Editing a minibinder against Pro-Pro endopeptidase

Our target was Pro-Pro endopeptidase from Clostridioides difficile: DSTTIQQNKDTLSQIVVFPTGNYDKNEANAMVNRLANIDGKYLNALKQNNLKIKLLSGKLTDEKEYAYLKGVVPKGWEGTGKTWDDVPGLGGSTVALRIGFSNKGKGHDAINLELHETAHAIDHIVLNDISKSAQFKQIFAKEGRSLGNVNYLGVYPEEFFAESFAYYYLNQDTNSKLKSACPQTYSFLQNLAK

We began with this minibinder of 84 residues: MSEEERRRLEEAKRELEAEDLDLDANLLDGKLYVIVPPEDAEEVLRIIERKLGPDDIRIKMKEAPRPSTPDGEPRVLIIVEFKD

This is the structural model for those sequences.
């Protein structure tokens, strides 16, 4: 619905913070367009909670609020030679995303970086950590291993929620794949949007 | 922040790093940031309060950020600064 998508873009104009200086404006706009697929109920709630989605032209650790992560090795990354300086996005009580890193394989395994990380913020801020609820954990126990990446998505219900949310909203192909692989998760997300 | 407050934060950071705990501690812009497993957070708080005095500091605790790749349990972020 083009009217609904335009309303979502208007809401996102109050949420998204673009970087200063030079950046890839076409890709930044593409990221916003993909975020506009998220149900407006969630986008409006993020706006009301004053959540900002910061798009970055450089590393997360170049930002003052994340500079304390410089040189820190995330748990599980021991021996890889990588640190938080290599992480392209994060989501929770804040959202920060490197422009140009949206696709799977660009320093992450999510189907889409901005949707996955924004789903963490929606889970935490809007839905009161529903991914950790008994209701969602029951669904997770049954379906959490059905989207691949089982040592990650099959272990952490909050990650399965975020990735399922990203599949649901990214495009019709990913939406259909979620419905086929994870029907209870699909119904759960459909009912949350109501 | 005074130079003595900075020195005290640096001492607290060194003391935390000397513990046999799986933590990361960084001092930045007058704030001490500690990332630690949840089961060790109380011990870290005890050390911070002993070293810095609980009446003189502000402490925030929240879930630490996690990268999109797997491993391990969520960690706690403890942020400490001297009151104005």
């Amino acid at each position: 619905d083009s009217t609904t998508i335009q309303q979502n873009k208007d809401t996102l104009s109050q949420i998204v913070v673009f970087p200063t200086g030079n950046y890839d404006k076409n890709e930044a706009n593409a990221m916003v367009n993909r975020l506009a697929n998220i149900d407006g109920k969630y986008l409006n709630a993020l706006k009301q909670n004053n959540l900002k989605i910061k798009l970055l032209s450089g590393k997360l650790t170049d930002e003052k609020e994340y500079a304390y992560l410089k040189g820190v090795v995330p748990k599980g990354w021991e021996g890889t030679g990588k640190t938080w300086d290599d992480v392209p996005g994060l989501g929770g009580s804040t959202v920060a995303l490197r422009i140009g890193f949206s696709n799977k394989g660009k320093g992450h395994d999510a189907i889409n970086l901005e949707l996955h990380e924004t789903a963490h913020a929606i889970d935490h801020i809007v839905l009161n950590d529903i991914s950790k609820s008994a209701q969602f954990k029951q669904i997770f126990a049954k379906e959490g291993r059905s989207l691949g990446n089982v040592n990650y998505l099959g272990v952490y219900p909050e990650e399965f929620f975020a990735e399922s949310f990203a599949y649901y909203y990214l495009n019709q192909d990913t939406n259909s794949k979620l419905k086929s692989a994870c029907p209870q998760t699909y119904s759960f997300l459909q009912n949350l949007a109501k | 922040m005074s130079e003595e407050e900075r020195r005290r934060l640096e001492e607290a950071k060194r003391e935390l790093e000397a513990e046999d705990l799986d933590l990361d501690a960084n001092l930045l812009d007058g704030k001490l940031y500690v990332i630690v497993p949840p089961e060790d957070a109380e011990e870290v708080l005890r050390i911070i309060e002993r070293k810095l005095g609980p009446d003189d500091i502000r402490i925030k605790m929240k879930e630490a950020p996690r990268p999109s790749t797997p491993d391990g349990e969520p960690r706690v972020l403890i942020i400490v600064e001297f009151k104005d």

First, the site. The binder's strands lay against a patch formed by target A67, Y68 and V72, with binder L28, Y33 and L77 gathered around the tyrosine. A long binder loop, including P65 through R75, ran past the target's aromatic W77, W84, Y152 and Y156 and its charged K75 and E158. Every structure and binding effect here was computed rather than measured. Each round edited the current lead, meaning the best design so far.

1. We start with K51V, which was predicted to bind about as tightly as the starting design. Position 51 sat in the binder's second helix, where neither lysine nor valine kept a lasting contact with the target. The binder's long loop picked up some contacts, to no net effect, and the edit was dropped.

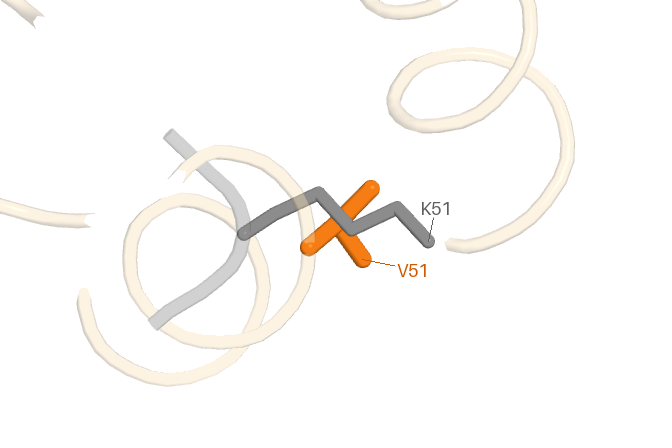
K51V, with the old side chain gray and the new one orange; target residues, blue in these close-ups, are too distant to appear here. Dashes in these pictures mark polar contacts in a single prediction; the text counts only contacts that most of the models share.

2. The next edit, T69F, left predicted binding essentially unchanged. In the binder's loop, threonine had only grazed target W77 and Y152, whereas phenylalanine settled against target H108, D109, A110, H116, N149, Y152 and L153. Meanwhile, binder S68 lost its backbone hydrogen bond to target Y152. The extra packing was not enough to replace the current lead.

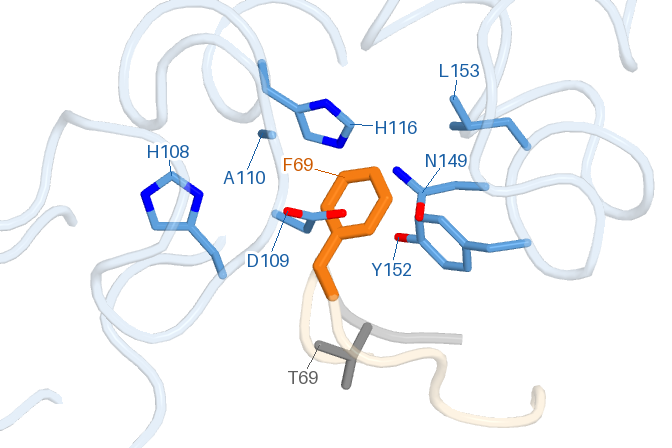
T69F among target H108, D109, A110, H116, N149, Y152 and L153.

3. With N26F and R75F together, the binder was predicted to bind more weakly. Binder N26, on the first strand, had donated a hydrogen bond to the backbone of target Y68, which a phenylalanine side chain cannot do. Binder R75 had rested against target K75. The variant could not be placed reliably, and neither edit could be singled out.

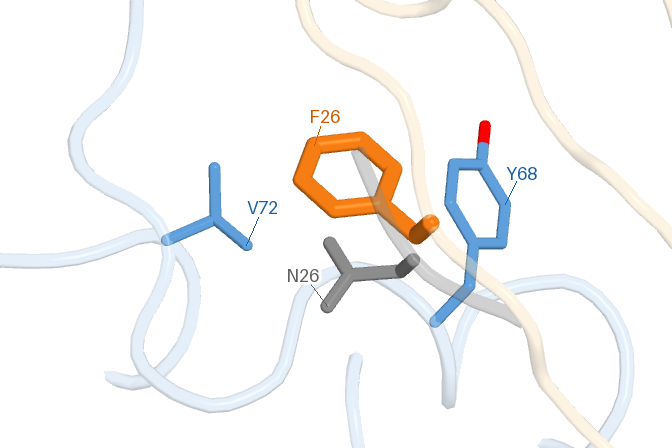
N26F beside target Y68 and V72.

4. Y33W came paired with P70I, and the result was predicted to bind more weakly. Binder Y33, on the second strand, had leaned on target Y68, while P70 in the loop had just brushed target Y152. A bulkier ring or a looser loop might have been responsible, but the modelled complex was too uncertain to tell.

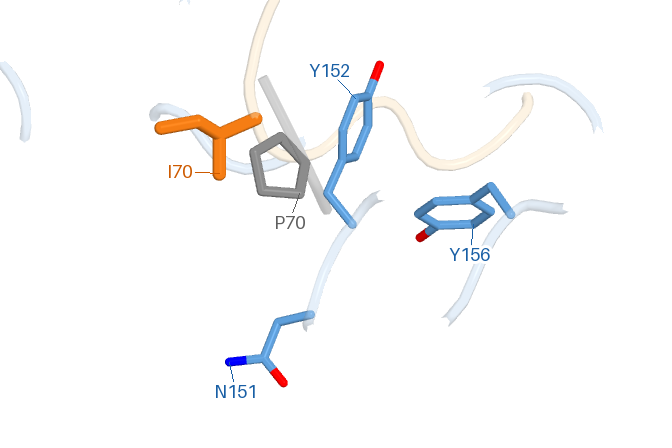
P70I with target N151, Y152 and Y156.

5. For L28I, predicted binding stayed about level. Leucine on the binder's first strand had packed against target A67 and Y68; isoleucine, which branches closer to the backbone, scarcely reached them. Binder N26 and P65 gained packing against target Y68, perhaps compensating, although binder P67 lost some of its own. The current lead stayed.

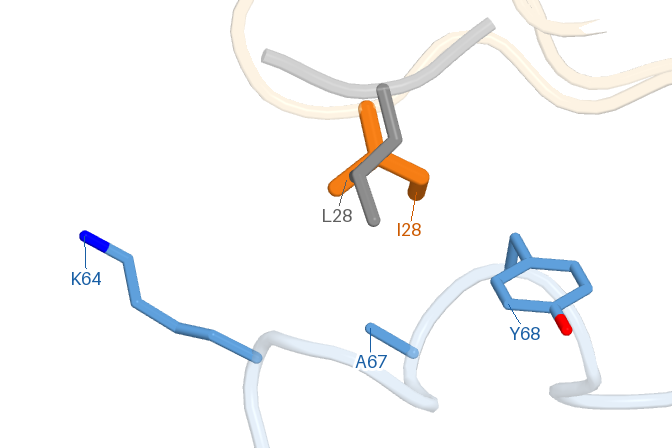
L28I near target K64, A67 and Y68.

6. Then came L77M, predicted to bind far more weakly. Leucine on the binder's fourth strand had sat against target Y68, and with methionine no dependable arrangement of the complex emerged. Both residues are hydrophobic, so we might infer that leucine's branched, less flexible shape mattered, either against the tyrosine or within the binder's own fold.

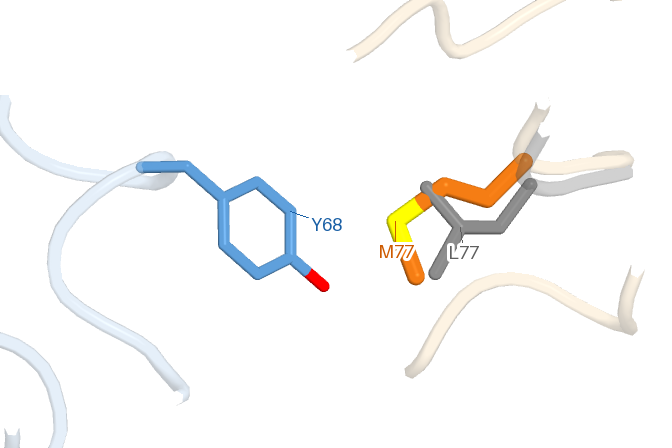
L77M next to target Y68.

7. This round combined P65V, R66G and P67Y, giving a design predicted to bind more weakly. In the binder's loop, P65 had touched target W84, R66 had formed a salt bridge with target E158, and P67 had nestled among target P74, W77, W84 and V87. Losing two rigid prolines and adding glycine probably loosened the loop, besides removing the charge. The new placement was uncertain, and the three effects could not be separated.

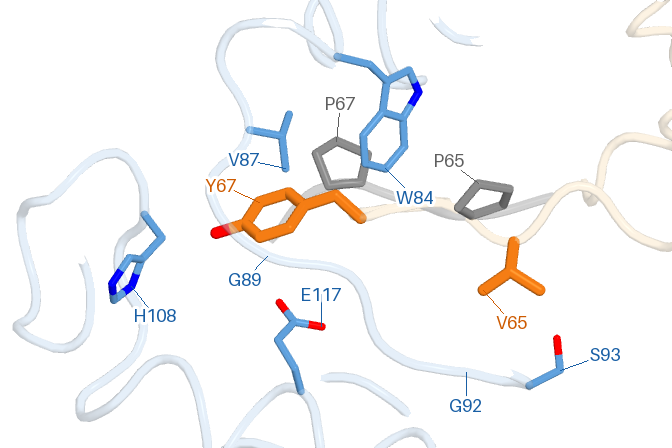
P67Y and P65V with target W84, V87, G89, G92, S93, H108 and E117.

8. The L28Q variant was predicted to bind slightly more weakly. Glutamine still reached target A67 and Y68, but the binder shifted. Its E63 gained hydrogen bonds to target S93 and H124, while its P65 left target W84 and its P67 left target P74 and W77. A polar amide may have suited the nonpolar patch less well than leucine or isoleucine.

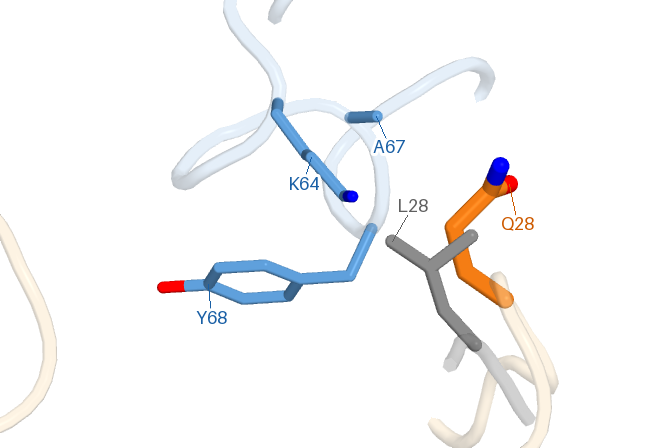
L28Q near target K64, A67 and Y68.

9. Next were P67W and S68T, together predicted to bind more weakly. Binder P67 had fitted among the target's nonpolar residues, and the backbone of binder S68 had hydrogen-bonded to target Y152. Both replacements added bulk, so crowding was plausible, though there was no trustworthy structure to confirm it.

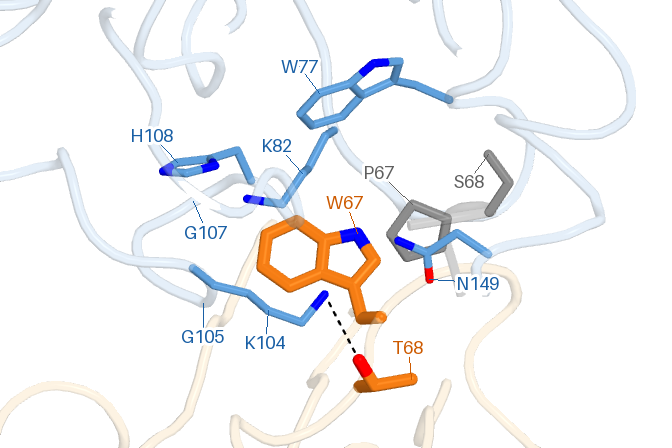
P67W and S68T, with the old binder laid onto the new pose, near target residues including W77, K82, H108 and N149.

10. With D24N, T69P and D71A, the binder was predicted to bind far more tightly. On its first strand, N24 simply kept the contact with target V72. In its loop, P69 went well beyond threonine's light touch, packing against target D109, A110, H116 and Y152 and making a backbone hydrogen bond with D109. Binder A71 met target E159, where aspartate had only skimmed target K75, G76 and Y156. Binder R66 also gained a backbone bond with target G91, while binder S68 lost its bond to target Y152. Proline may have stiffened the loop, and removing an acid may have eased the approach to target E159, but no edit was tested alone. All three entered the current lead.

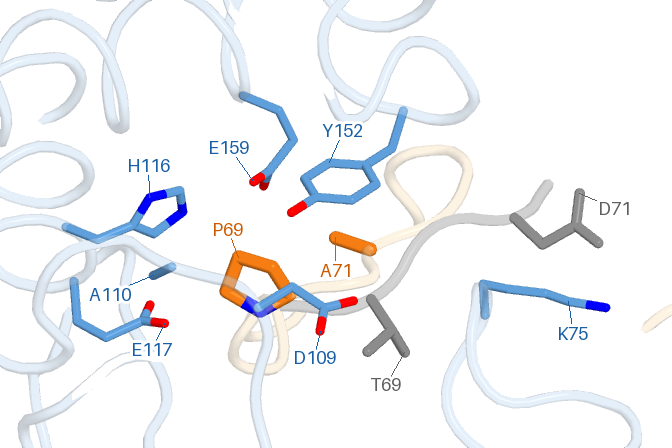
T69P and D71A with target K75, D109, A110, H116, E117, Y152 and E159.

11. On that background, P67W alone was predicted to bind far more weakly. Of proline's partners, target P74, W77, W84 and V87, tryptophan kept only W84. The binder moved, its P65 losing target W84 and its E63 losing a salt bridge to target K132. This nonpolar pocket apparently suited a compact ring, consistent with both earlier rounds that put an aromatic residue there.

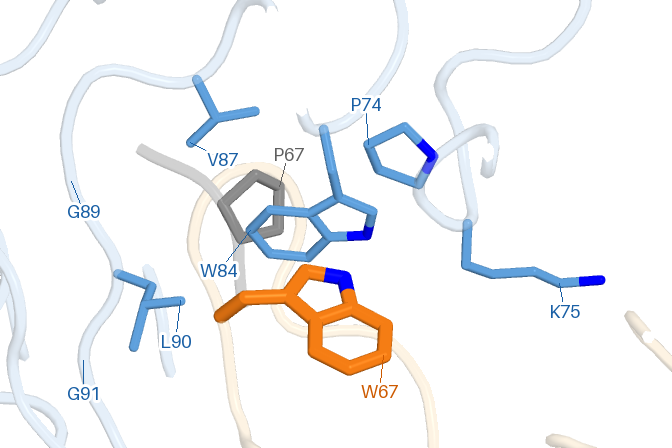
P67W among target P74, K75, W84, V87, G89, L90 and G91.

12. R75Q followed, and was predicted to bind slightly more tightly. Arginine in the binder's loop had held its positive charge close to that of target K75. Neutral glutamine kept the packing and presumably relieved the repulsion, although binder E73 lost touch with the same lysine. The edit joined the current lead.

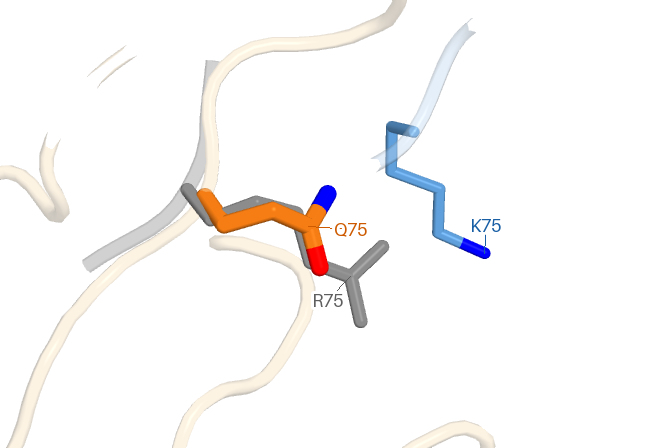
R75Q beside target K75.

13. Together, L28V, P69T and E73P made little difference to predicted binding. Binder V28 kept target Y68 but lost A67. Binder T69 retained packing against target H116 and Y152, and hydrogen-bonded to Y152 and the backbone of target D109 and A110. Binder P73 traded glutamate's contacts with target Y156 for packing against target K75. Gains and losses may have cancelled, but proline seemed not to be essential at position 69. This combination was set aside.

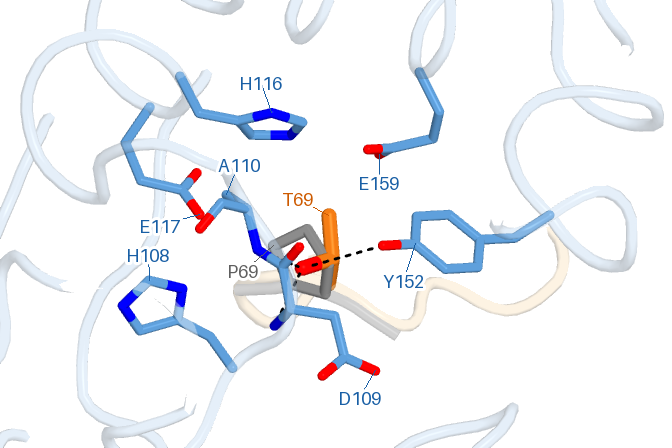
P69T with target H108, D109, A110, H116, E117, Y152 and E159.

14. The pair Y33F and S68V was predicted to bind slightly more weakly. Binder F33 still met target Y68 without the hydroxyl. In the current lead, binder S68 had hydrogen-bonded to target W77 through its backbone, and to target G89 through both backbone and side chain. Valine packed against target W77, V87, P88 and H108 but made none of those bonds, and binder R66 lost its bond with target G91. Branching may have pushed the backbones apart, though Y33F could also have contributed.

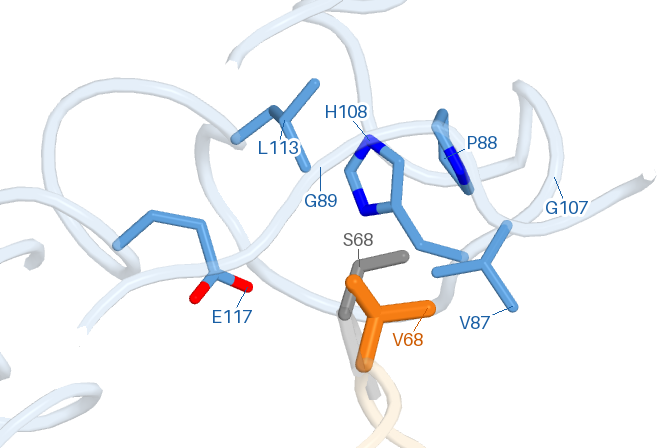
S68V among target V87, P88, G89, G107, H108, L113 and E117.

15. S68A with E73P gave a design predicted to bind slightly more tightly. Binder A68 gave up serine's side-chain hydrogen bond, yet kept the backbone bonds to target W77 and G89 and added one to target E117. Binder P73 lost a backbone bond to target Y156 but packed against both Y156 and K75. Binder R66 gained target H120, while binder E63 lost its salt bridge to target K132. A small side chain and a stiffer loop may each have helped, and both edits were carried forward.

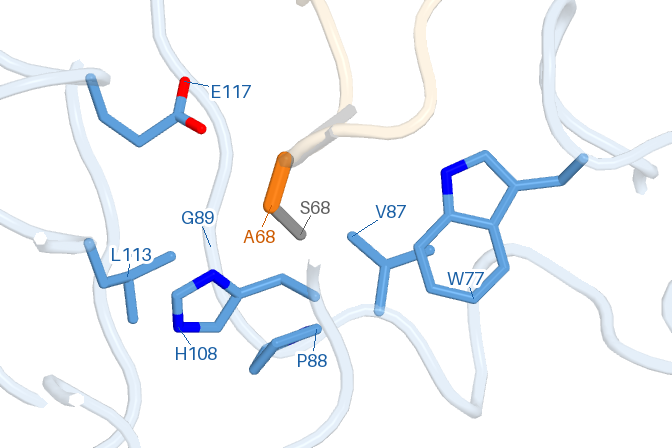
S68A among target W77, V87, P88, G89, H108, L113 and E117.

That brought us to the best design, which carried D24N, S68A, T69P, D71A, E73P and R75Q. It was predicted to bind far more tightly than the start, with a confidently modelled interface.

Its sequence was: MSEEERRRLEEAKRELEAEDLDLNANLLDGKLYVIVPPEDAEEVLRIIERKLGPDDIRIKMKEAPRPAPPAGPPQVLIIVEFKD

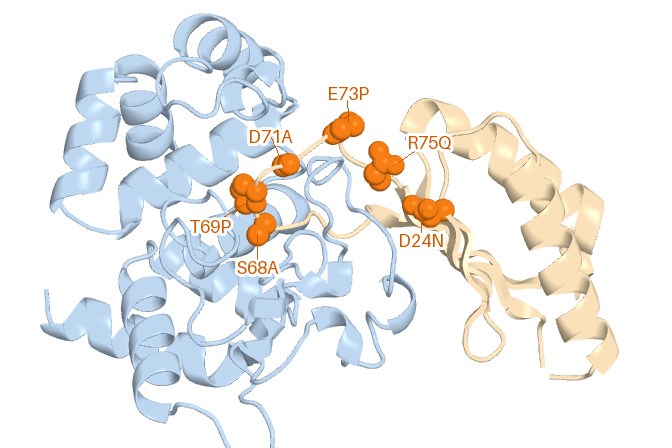
The whole final complex, with the target pale blue, the binder pale orange and the side chains that differ from the start as orange spheres.

So what did this target want from a binder? On the strands, the predictions favored nonpolar packing around target Y68 from binder L28, Y33 and especially L77, beside a hydrogen bond from binder N26. Position 28 appeared to tolerate other branched hydrophobic residues.

In the loop, they favored compact residues that let the two backbones meet: binder P67 in the pocket by target W77 and W84, alanine or serine at 68 against target G89, and proline, or perhaps threonine, at 69 against target H116 and Y152. Charge seemed to count too. In the best design, binder R66 formed salt bridges with target E158 and E159, uncharged binder A71 lay by target E159, and neutral binder Q75 and acidic D22 faced target K75.

The predictions argued most clearly against tryptophan at binder position 67 and methionine at 77, and mildly against glutamine at 28 or arginine at 75. Branched residues at 68 also looked unfavorable, though they were only ever tried alongside other edits.